# Mutating an antibody Fv against a Leuconostoc DUF6290 family protein

The target is a DUF6290 family protein from Leuconostoc: MTKTLHVRLSDDDYEQIKIYAEFDHMSLSDYVRKTALHQNLDTNLYERIIYHTTTIASFDIFTVKEALAGEWETFSRAQKVTIGKRFAKQITDNNKRGLDKIVFVTTPKNKPQRYQFIG

The starting Fv, numbered sequentially along each chain: VH: QVQLVESGGGVVQPGRSLRLSCASSGFTFSNPGVHWVRQPPGKGLEWVAFIWYRASSKYYSDSVKGRFTISRDNSKNTVYLQMNSLRAEDTALYYCARGEVDLETLKLRHYWGQGTLVTVSS VL: EIVLTQSPSSLSASVQDRVTITCRASQVIDTVLAWFQQKPGKAPKLLIYAASYLASGVPSRFRGSGSGTDFTLTISSLQPEDFATYYCQQNFDYPNTFGGGTKVDIK

Backbone model:
């Protein structure tokens, strides 16, 4: 049996949620449901990294920590590891499918993985 | 209107200090990474420094490392460049700049200020 | 520090000419290279990022190519508004660096 939840949103909030759902390739309803249930805490990780990356073009390559600067210190150690691994997997999967928006950058072995936005 | 405005330039003697400011306004996302880039009169571009949203990630060119300090006050949407022990070769037009991803096209766009002139001479 | 060597340092060309500018890095930088256009008295304008991707609002006559150490900016049909100085820039590693520039003048 399916239940319906009615929620009032400001115009600005509605448009923002719609943008996030689009980046995650979800319907609006699916996005709201998964977010509210905390089932994909990093559901819009790709979009959040783009959102937080505010650099002059390829002046910067970034690590996940740098791209999530406003939020990184709020994550537990376990969350930080999960976010890093999940982001790398998403990049790998996107690259294999020719859907590149972010690519790996050659990184020294003793440093965190670096990425570049290519759009 | 989206703007970046540099200020604080001027004429100073070698060994003195100046503090440049880069004020942002009109941006939807108000706390970006910001670069300083300088251009000596009649010469090419030189990258100077970069600061991320959190001040913990800061980077400098070798020519200014140890003399210049980049910082930010996110409550004022302003990035600063403290320039100490100035030398004649620091004479340049100083730009601040930020990038932004256009969420509709997912292509990069840059915003640059007009520049503020720093002249270091006896 | 990564040195970027642009060539030529200047060139003269006519409207509708095909123009090619090169940038060579002193070490491998993957595709982490940008191209900028600068007109006198103006701030630089981003043309190409990640070696080959057009920035927002840049005409398709501009094309970037290359990876590793050798990079090329091509203007397929030069227009009057394209007479400017062009710079390559890498941010593969800190410190970031710019090339020396290539001035494109009207013939």
């Amino acid at each position: 049996m399916t239940k319906t939840l009615h929620v009032r949103l400001s115009d600005d909030d509605y448009e923002q949620i719609k943008i996030y759902a689009e980046f995650d390739h979800m319907s609006l309803s699916d996005y709201v449901r998964k977010t509210a249930l905390h089932q994909n805490l990093d559901t819009n990780l790709y979009e959040r990294i783009i959102y937080h990356t505010t650099t002059i073009a390829s002046f910067d390559i970034f690590t996940v920590k740098e791209a999530l600067a406003g939020e990184w210190e709020t994550f537990s150690r376990a969350q930080k590891v999960t976010i890093g691994k999940r982001f790398a997997k998403q990049i790998t999967d996107n690259n294999k499918r020719g859907l590149d928006k972010i690519v790996f950058v050659t990184t020294p072995k003793n440093k965190p993985q670096r990425y570049q936005f290519i759009g | 209107q989206v703007q970046l405005v540099e200020s604080g330039g001027g004429v100073v003697q070698p060994g003195r200090s100046l503090r440049l400011s880069c004020a942002s306004s009109g941006f939807t996302f108000s706390n970006p990474g910001v670069h300083w880039v300088r251009q000596p009169p009649g010469k090419g571009l030189e990258w100077v420094a970069f600061i991320w949203y959190r001040a913990s990630s800061k980077y400098y060119s070798d020519s200014v490392k140890g003399r210049f300090t980049i910082s930010r006050d996110n409550s004022k949407n302003t990035v600063y460049l403290q320039m100490n022990s100035l030398r004649a070769e620091d004479t340049a037009l100083y730009y601040c700049a930020r990038g932004e991803v256009d969420l509709e096209t997912l292509k990069l766009r840059h915003y640059w200020g007009q520049g503020t002139l720093v002249t270091v001479s006896s | 520090e990564i040195v970027l060597t642009q060539s030529p340092s200047s060139l003269s060309a006519s409207v509708q000419d095909r123009v090619t500018i090169t940038c060579r890095a002193s070490q491998v930088i993957d595709t982490v290279l940008a191209w900028f256009q600068q007109k006198p008295g103006k701030a630089p304008k981003l043309l190409i990022y990640a070696a080959s991707y057009l920035a927002s609002g840049v005409p398709s006559r501009f094309r970037g190519s290359g990876s590793g150490t050798d990079f090329t900016l091509t203007i397929s049909s030069l227009q009057p508004e394209d007479f400017a100085t062009y710079y390559c820039q890498q941010n593969f590693d800190y410190p970031n660096t710019f090339g020396g520039g290539t001035k494109v003048d009207i013939k």

Every structure and binding outcome here comes from prediction rather than measurement.

## Design 1: heavy-chain glycine 33 to asparagine and leucine 106 to methionine

Predicted binding with these mutations improves. Gly33, in CDR-H1, has no stable contact. Asn33 hydrogen-bonds to target Asp60, rests against target Ala57 and forms a backbone hydrogen bond with target Ile56. Heavy-chain position 106 only grazes the target before and after.

An amide suits a carboxylate partner, making Asn33 the likelier contributor, but the mutations arrive together and the pose shifts. This design becomes the parent sequence.

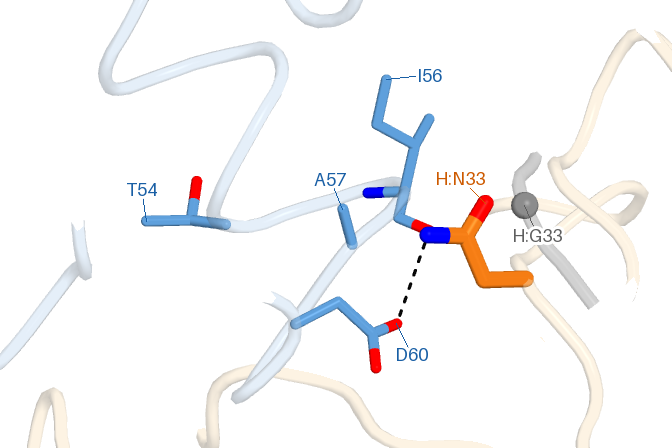
Heavy-chain glycine 33 to asparagine, with the old residue gray, the new one orange, and target Ile56, Ala57 and Asp60 blue. Only one of the repeated predictions is pictured each time, with dashes for its possible hydrogen bonds; the description keeps to bonds found in a majority of the models.

## Design 2: heavy-chain serine 57 to lysine; light-chain tyrosine 49 to isoleucine and tyrosine 53 to histidine

Given these mutations, the design is expected to surpass the parent sequence in binding. In CDR-H2, Ser57 hardly reaches target Glu66, whereas the longer, positive Lys57 forms a salt bridge with it. In the light-chain framework, Ile49 keeps the contact with target Ile118 and adds hydrophobic packing against target Phe59. Light-chain His53 meets target Ile118 as the tyrosine does.

Either new interaction could help. All three mutations are carried forward.

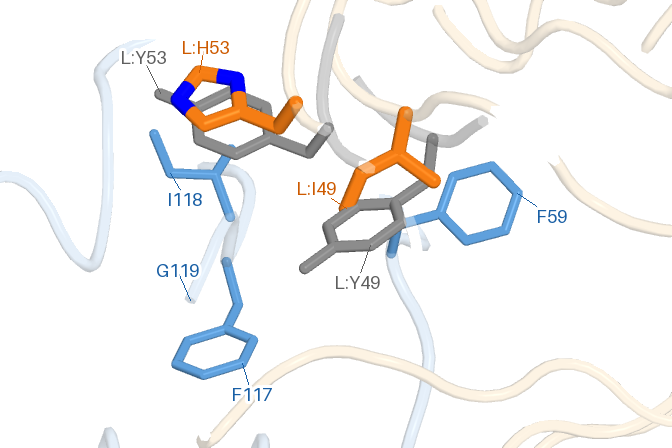
Light-chain tyrosine 49 to isoleucine and tyrosine 53 to histidine, beside target Phe59 and Ile118.

## Design 3: heavy-chain proline 32 to valine and asparagine 33 to glycine; light-chain alanine 50 to threonine

Set against the parent sequence, this design has far inferior predicted binding. In the parent, Pro32 and Asn33 lie against target Ile56, Asn33 bonds to target Asp60, and Ala50 touches target Ile118. The variant has no reliable pose, so its contacts cannot explain the drop, although glycine necessarily lacks the asparagine's amide. The parent stays.

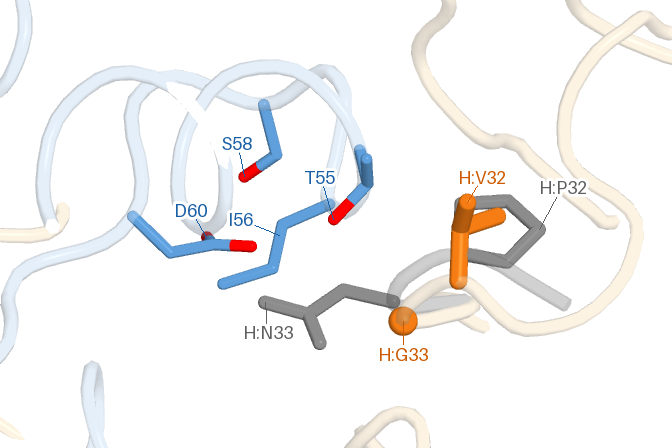
Heavy-chain proline 32 to valine and asparagine 33 to glycine, laid onto the parent's pose near target Ile56 and Asp60.

## Design 4: heavy-chain phenylalanine 29 to asparagine and leucine 108 to phenylalanine

Modelled binding with this pair roughly holds. Asn29 touches target Thr55, as Phe29 does. In CDR-H3, Phe108 keeps the leucine's contacts with target Ser58 and Phe59 and trades target Ala57 for Phe117, apparently an even exchange. Neither mutation is kept.

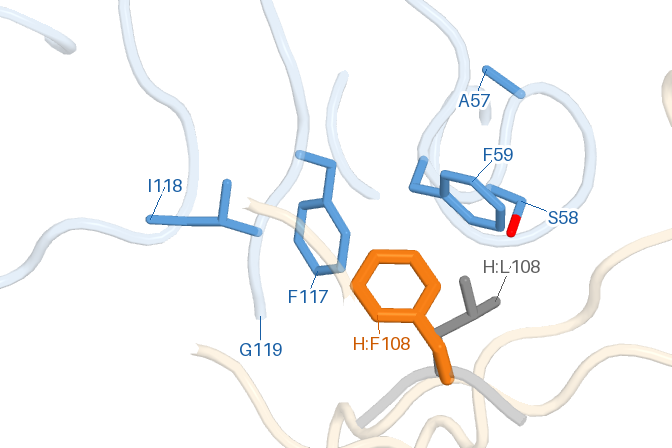
Heavy-chain leucine 108 to phenylalanine, among target Ala57, Ser58, Phe59 and Phe117.

## Design 5: heavy-chain tyrosine 53 to lysine and glutamate 100 to phenylalanine; light-chain alanine 34 to valine

With these mutations, binding is expected to fall short of the parent sequence. Lys53 gives up the tyrosine's packing against target Ile56 and hydrogen-bonds to target Thr55. Heavy-chain position 100 remains peripheral.

Val34 touches target Phe59 as alanine does, but light-chain Asn91 loses its hydrogen bond to that residue's backbone. These losses may outweigh new CDR-H3 packing elsewhere. The design is set aside.

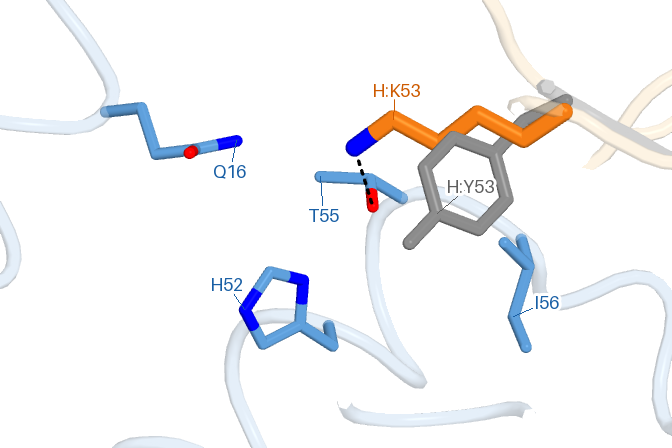
Heavy-chain tyrosine 53 to lysine near target Thr55 and Ile56, with the parent laid onto the new pose.

## Design 6: heavy-chain valine 101 to aspartate; light-chain aspartate 30 to leucine

Compared with the parent sequence, this design is computed to bind far more weakly. Val101 sits against target Thr54 and Ala57, while Asp30 hydrogen-bonds to the backbone and side chain of target Thr106.

No dependable pose emerges for the variant. Placing a charge at a packing site could be costly, as could removing a hydrogen-bond acceptor. Both mutations are dropped.

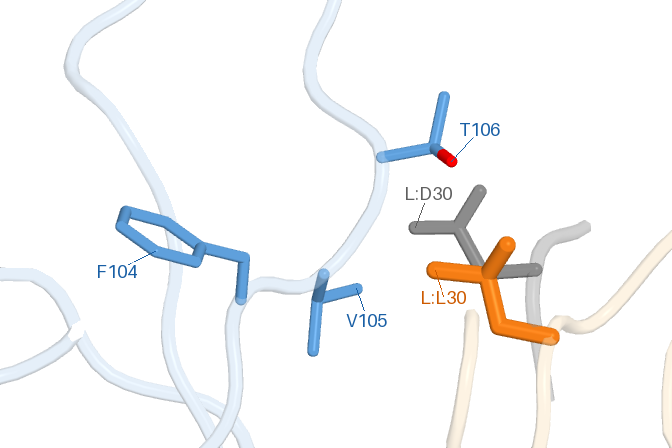
Light-chain aspartate 30 to leucine, beside target Phe104, Val105 and Thr106.

## Design 7: heavy-chain phenylalanine 29 to serine and asparagine 33 to glycine

Predicted binding with these mutations worsens. Ser29 still touches target Thr55. Gly33 makes a backbone hydrogen bond with target Ile56, but lacks the asparagine's packing there and its bond to target Asp60. This supports a role for the Asn33 side chain without isolating it. The parent is unchanged.

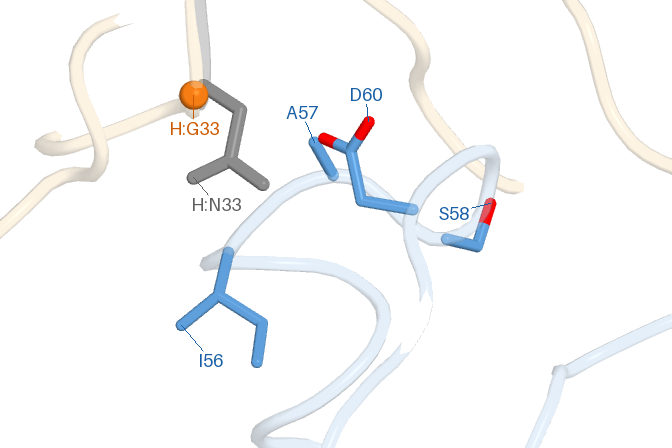
Heavy-chain asparagine 33 to glycine, near target Ile56 and Asp60.

## Design 8: heavy-chain leucine 108 to valine

Given this mutation, the design is expected to bind better than the parent sequence. Leu108 contacts target Ala57, Ser58 and Phe59. Val108 instead meets target Phe59 and Phe117, and heavy-chain Val101 also gains contact with that Phe117.

The shorter hydrophobic side chain may let CDR-H3 settle against the aromatic rings. As the only mutation, it earns the credit and joins the parent sequence.

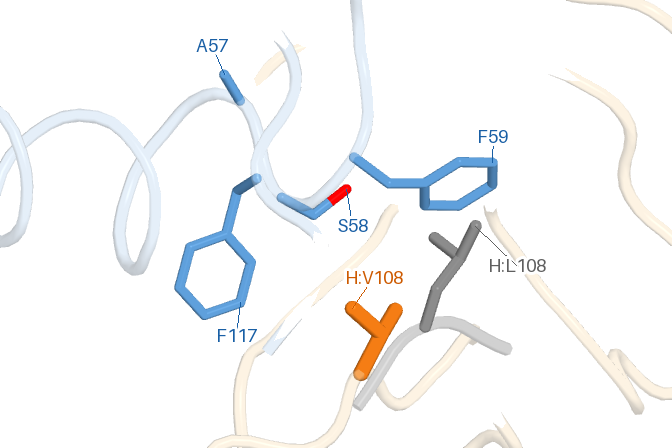
Heavy-chain leucine 108 to valine, with target Ala57, Ser58, Phe59 and Phe117.

## Design 9: heavy-chain glycine 99 to leucine and valine 101 to leucine

Against the updated parent sequence, modelled binding is inferior. Gly99 only brushes target Ser58, while Leu99 bonds to it through the backbone and reaches target Phe59. Leu101 retains target Thr54 and Phe117, adding a backbone bond to the former and contact with target Phe59.

However, heavy-chain Pro32 and Asn33 stop packing against target Ile56, and heavy-chain Met106 leaves target Phe117. The added bulk may displace neighboring residues. Neither mutation is retained.

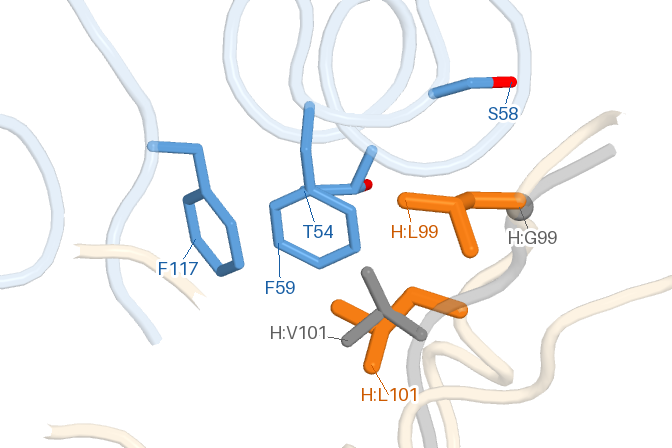
Heavy-chain glycine 99 to leucine and valine 101 to leucine, near target Thr54, Ser58, Phe59 and Phe117.

## Design 10: heavy-chain phenylalanine 29 to leucine

Computed binding with leucine stays about level. Leu29 preserves the contact with target Thr55, suggesting that the ring is dispensable. Heavy-chain Pro32 loses target Ile56 at little apparent cost, so that loss alone is a poor explanation for declines in other designs. The parent keeps Phe29.

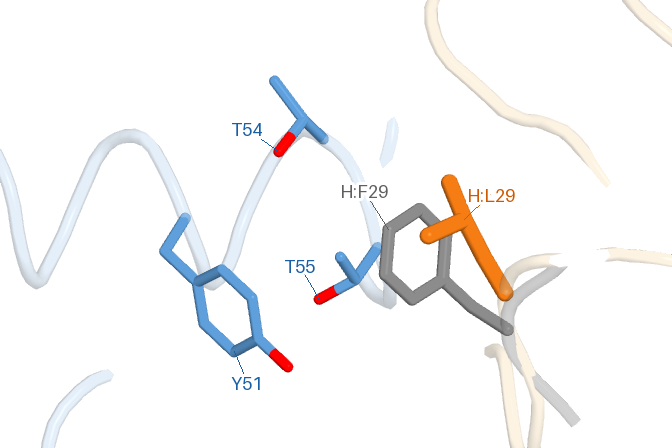
Heavy-chain phenylalanine 29 to leucine, beside target Tyr51, Thr54 and Thr55.

## Design 11: heavy-chain glycine 99 to aspartate

With aspartate here, binding is expected to fall far short of the parent sequence. Unlike glycine, Asp99 hydrogen-bonds to target Ser58 and presses against target Ala57 and Phe59, while heavy-chain Val108 loses its contact with that ring.

Burying a carboxylate may cost more than its hydrogen bonds repay. Together with design 9, this also suggests little room for a side chain. Gly99 stays.

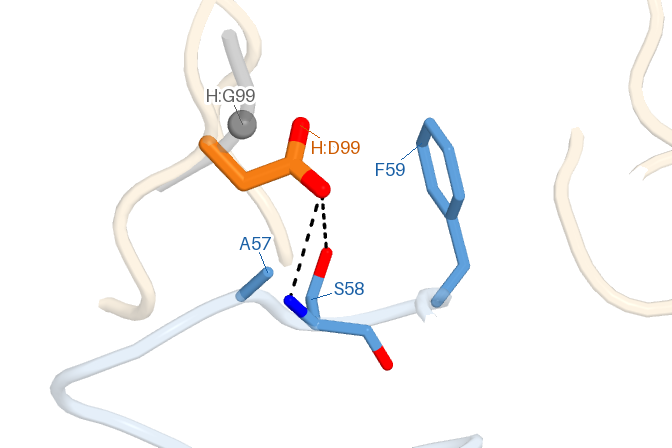
Heavy-chain glycine 99 to aspartate, beside target Ala57, Ser58 and Phe59.

## Design 12: heavy-chain phenylalanine 29 to arginine

Set beside the parent sequence, this design is nearly indistinguishable in predicted binding. Arg29 lies against target Thr55 just as phenylalanine does. Tolerance of aromatic, aliphatic and charged residues suggests an undemanding position at the interface's edge. The mutation is not adopted.

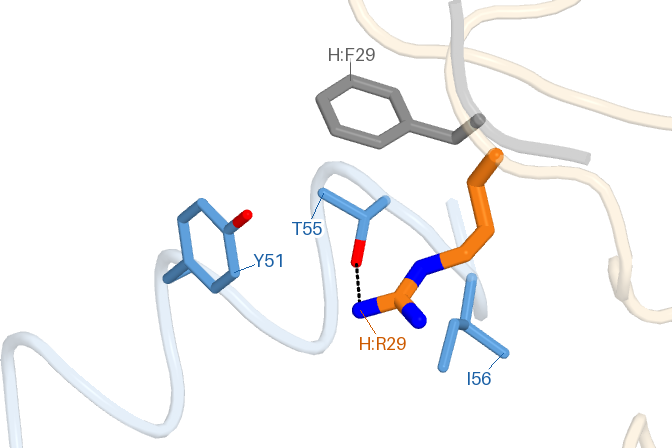
Heavy-chain phenylalanine 29 to arginine, near target Tyr51, Thr55 and Ile56.

## Design 13: light-chain valine 32 to leucine

Predicted binding with this mutation worsens sharply. In CDR-L1, Leu32 keeps the valine's contacts with target Ile61 and Val105 and adds target Gln116, but light-chain Asn91 no longer packs against target Phe59. The longer side chain may crowd a snug site, though the contacts hardly explain so large a drop. Val32 remains.

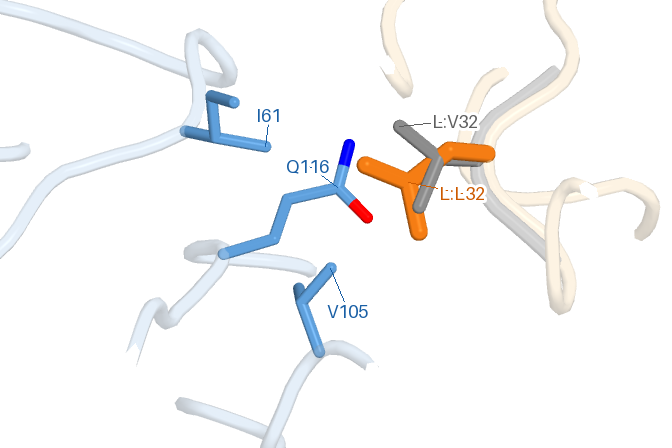
Light-chain valine 32 to leucine, among target Ile61, Val105 and Gln116.

## Design 14: heavy-chain tyrosine 53 to phenylalanine; light-chain aspartate 30 to arginine

Given this pair, the design is expected to bind far less well than the parent sequence. Tyr53 contacts target His52, Ile56 and Ala69, and Asp30 bonds to target Thr106. The variant cannot be placed with confidence.

Phenylalanine removes only a hydroxyl, whereas arginine reverses a charge and replaces acceptors with donors. As in design 6, losing Asp30 is a plausible but unproven cause. The parent stands.

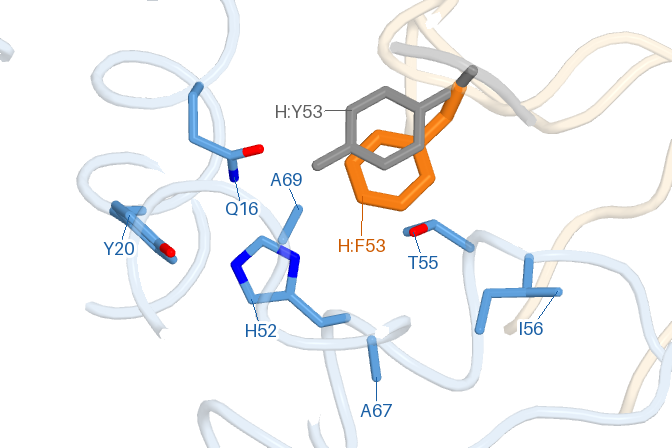
Heavy-chain tyrosine 53 to phenylalanine, near target His52, Ile56 and Ala69.

## Design 15: heavy-chain glutamate 100 to aspartate; light-chain valine 32 to isoleucine and phenylalanine 92 to aspartate

Weighed against the parent sequence, computed binding is far inferior. Asp100 gains a backbone hydrogen bond to target Ser58, which glutamate only skims. Ile32 keeps target Ile61 and Val105. In CDR-L3, Asp92 adds a salt bridge to target Arg114 but forfeits the ring's packing against target Val105 and Thr106.

Heavy-chain Val108 also loses target Phe59, and light-chain Ala50 loses target Ile118. Lost packing may outweigh the salt bridge, and the bulkier Ile32 could contribute. None of these mutations is kept.

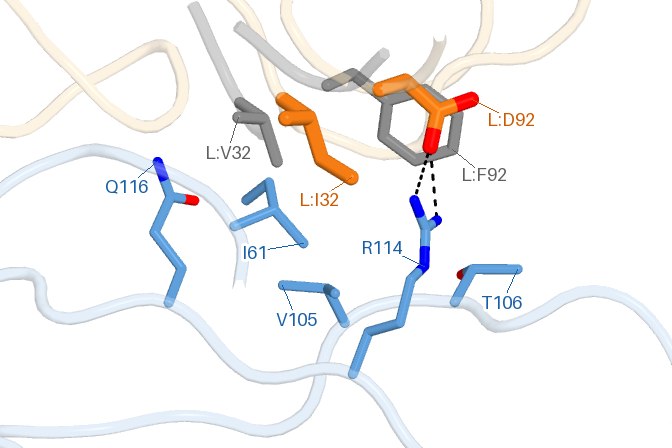
Light-chain valine 32 to isoleucine and phenylalanine 92 to aspartate, with target Ile61, Val105, Thr106 and Arg114.

## The final sequence

Design 8 is the best overall, with far better predicted binding than the start and a moderately confident interface. It carries heavy-chain Asn33, Lys57, Met106 and Val108, and light-chain Ile49 and His53.

Its sequence: VH: QVQLVESGGGVVQPGRSLRLSCASSGFTFSNPNVHWVRQPPGKGLEWVAFIWYRASKKYYSDSVKGRFTISRDNSKNTVYLQMNSLRAEDTALYYCARGEVDLETMKVRHYWGQGTLVTVSS VL: EIVLTQSPSSLSASVQDRVTITCRASQVIDTVLAWFQQKPGKAPKLLIIAASHLASGVPSRFRGSGSGTDFTLTISSLQPEDFATYYCQQNFDYPNTFGGGTKVDIK

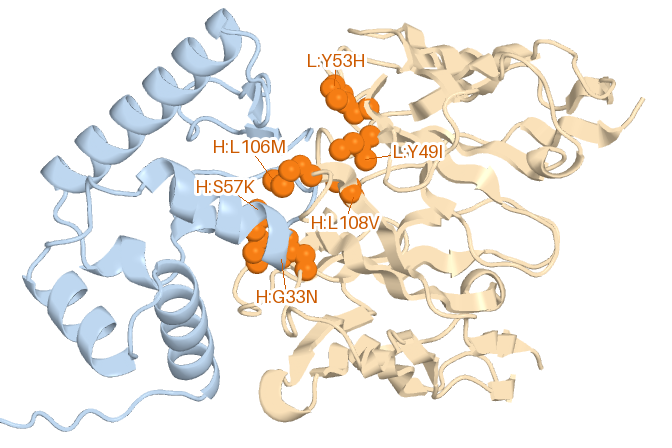
The final complex, with the target pale blue, the Fv pale orange and the mutated side chains as orange spheres.

## What this target wants from a binder

The predictions favor compact hydrophobic residues around target Phe59, Phe117 and Ile118: heavy-chain Val108 most clearly, with heavy-chain Val101 and light-chain Ile49. They also favor light-chain Val32 against target Ile61 and Val105, and probably an aromatic ring at light-chain position 92.

The favored polar pairs, inferred from combined mutations, are heavy-chain Asn33 with target Asp60, heavy-chain Lys57 with target Glu66, and light-chain Asp30 with target Thr106. Heavy-chain His35 and light-chain Asn91 also supply hydrogen bonds but are untested. Heavy-chain position 29 tolerates varied chemistry.

The predictions disfavor enlarging heavy-chain Gly99 or light-chain Val32 and, less certainly, replacing light-chain Asp30 or putting aspartate at hydrophobic packing sites. Extra contacts at a mutated residue do not ensure better predicted binding, so check what its neighbors give up.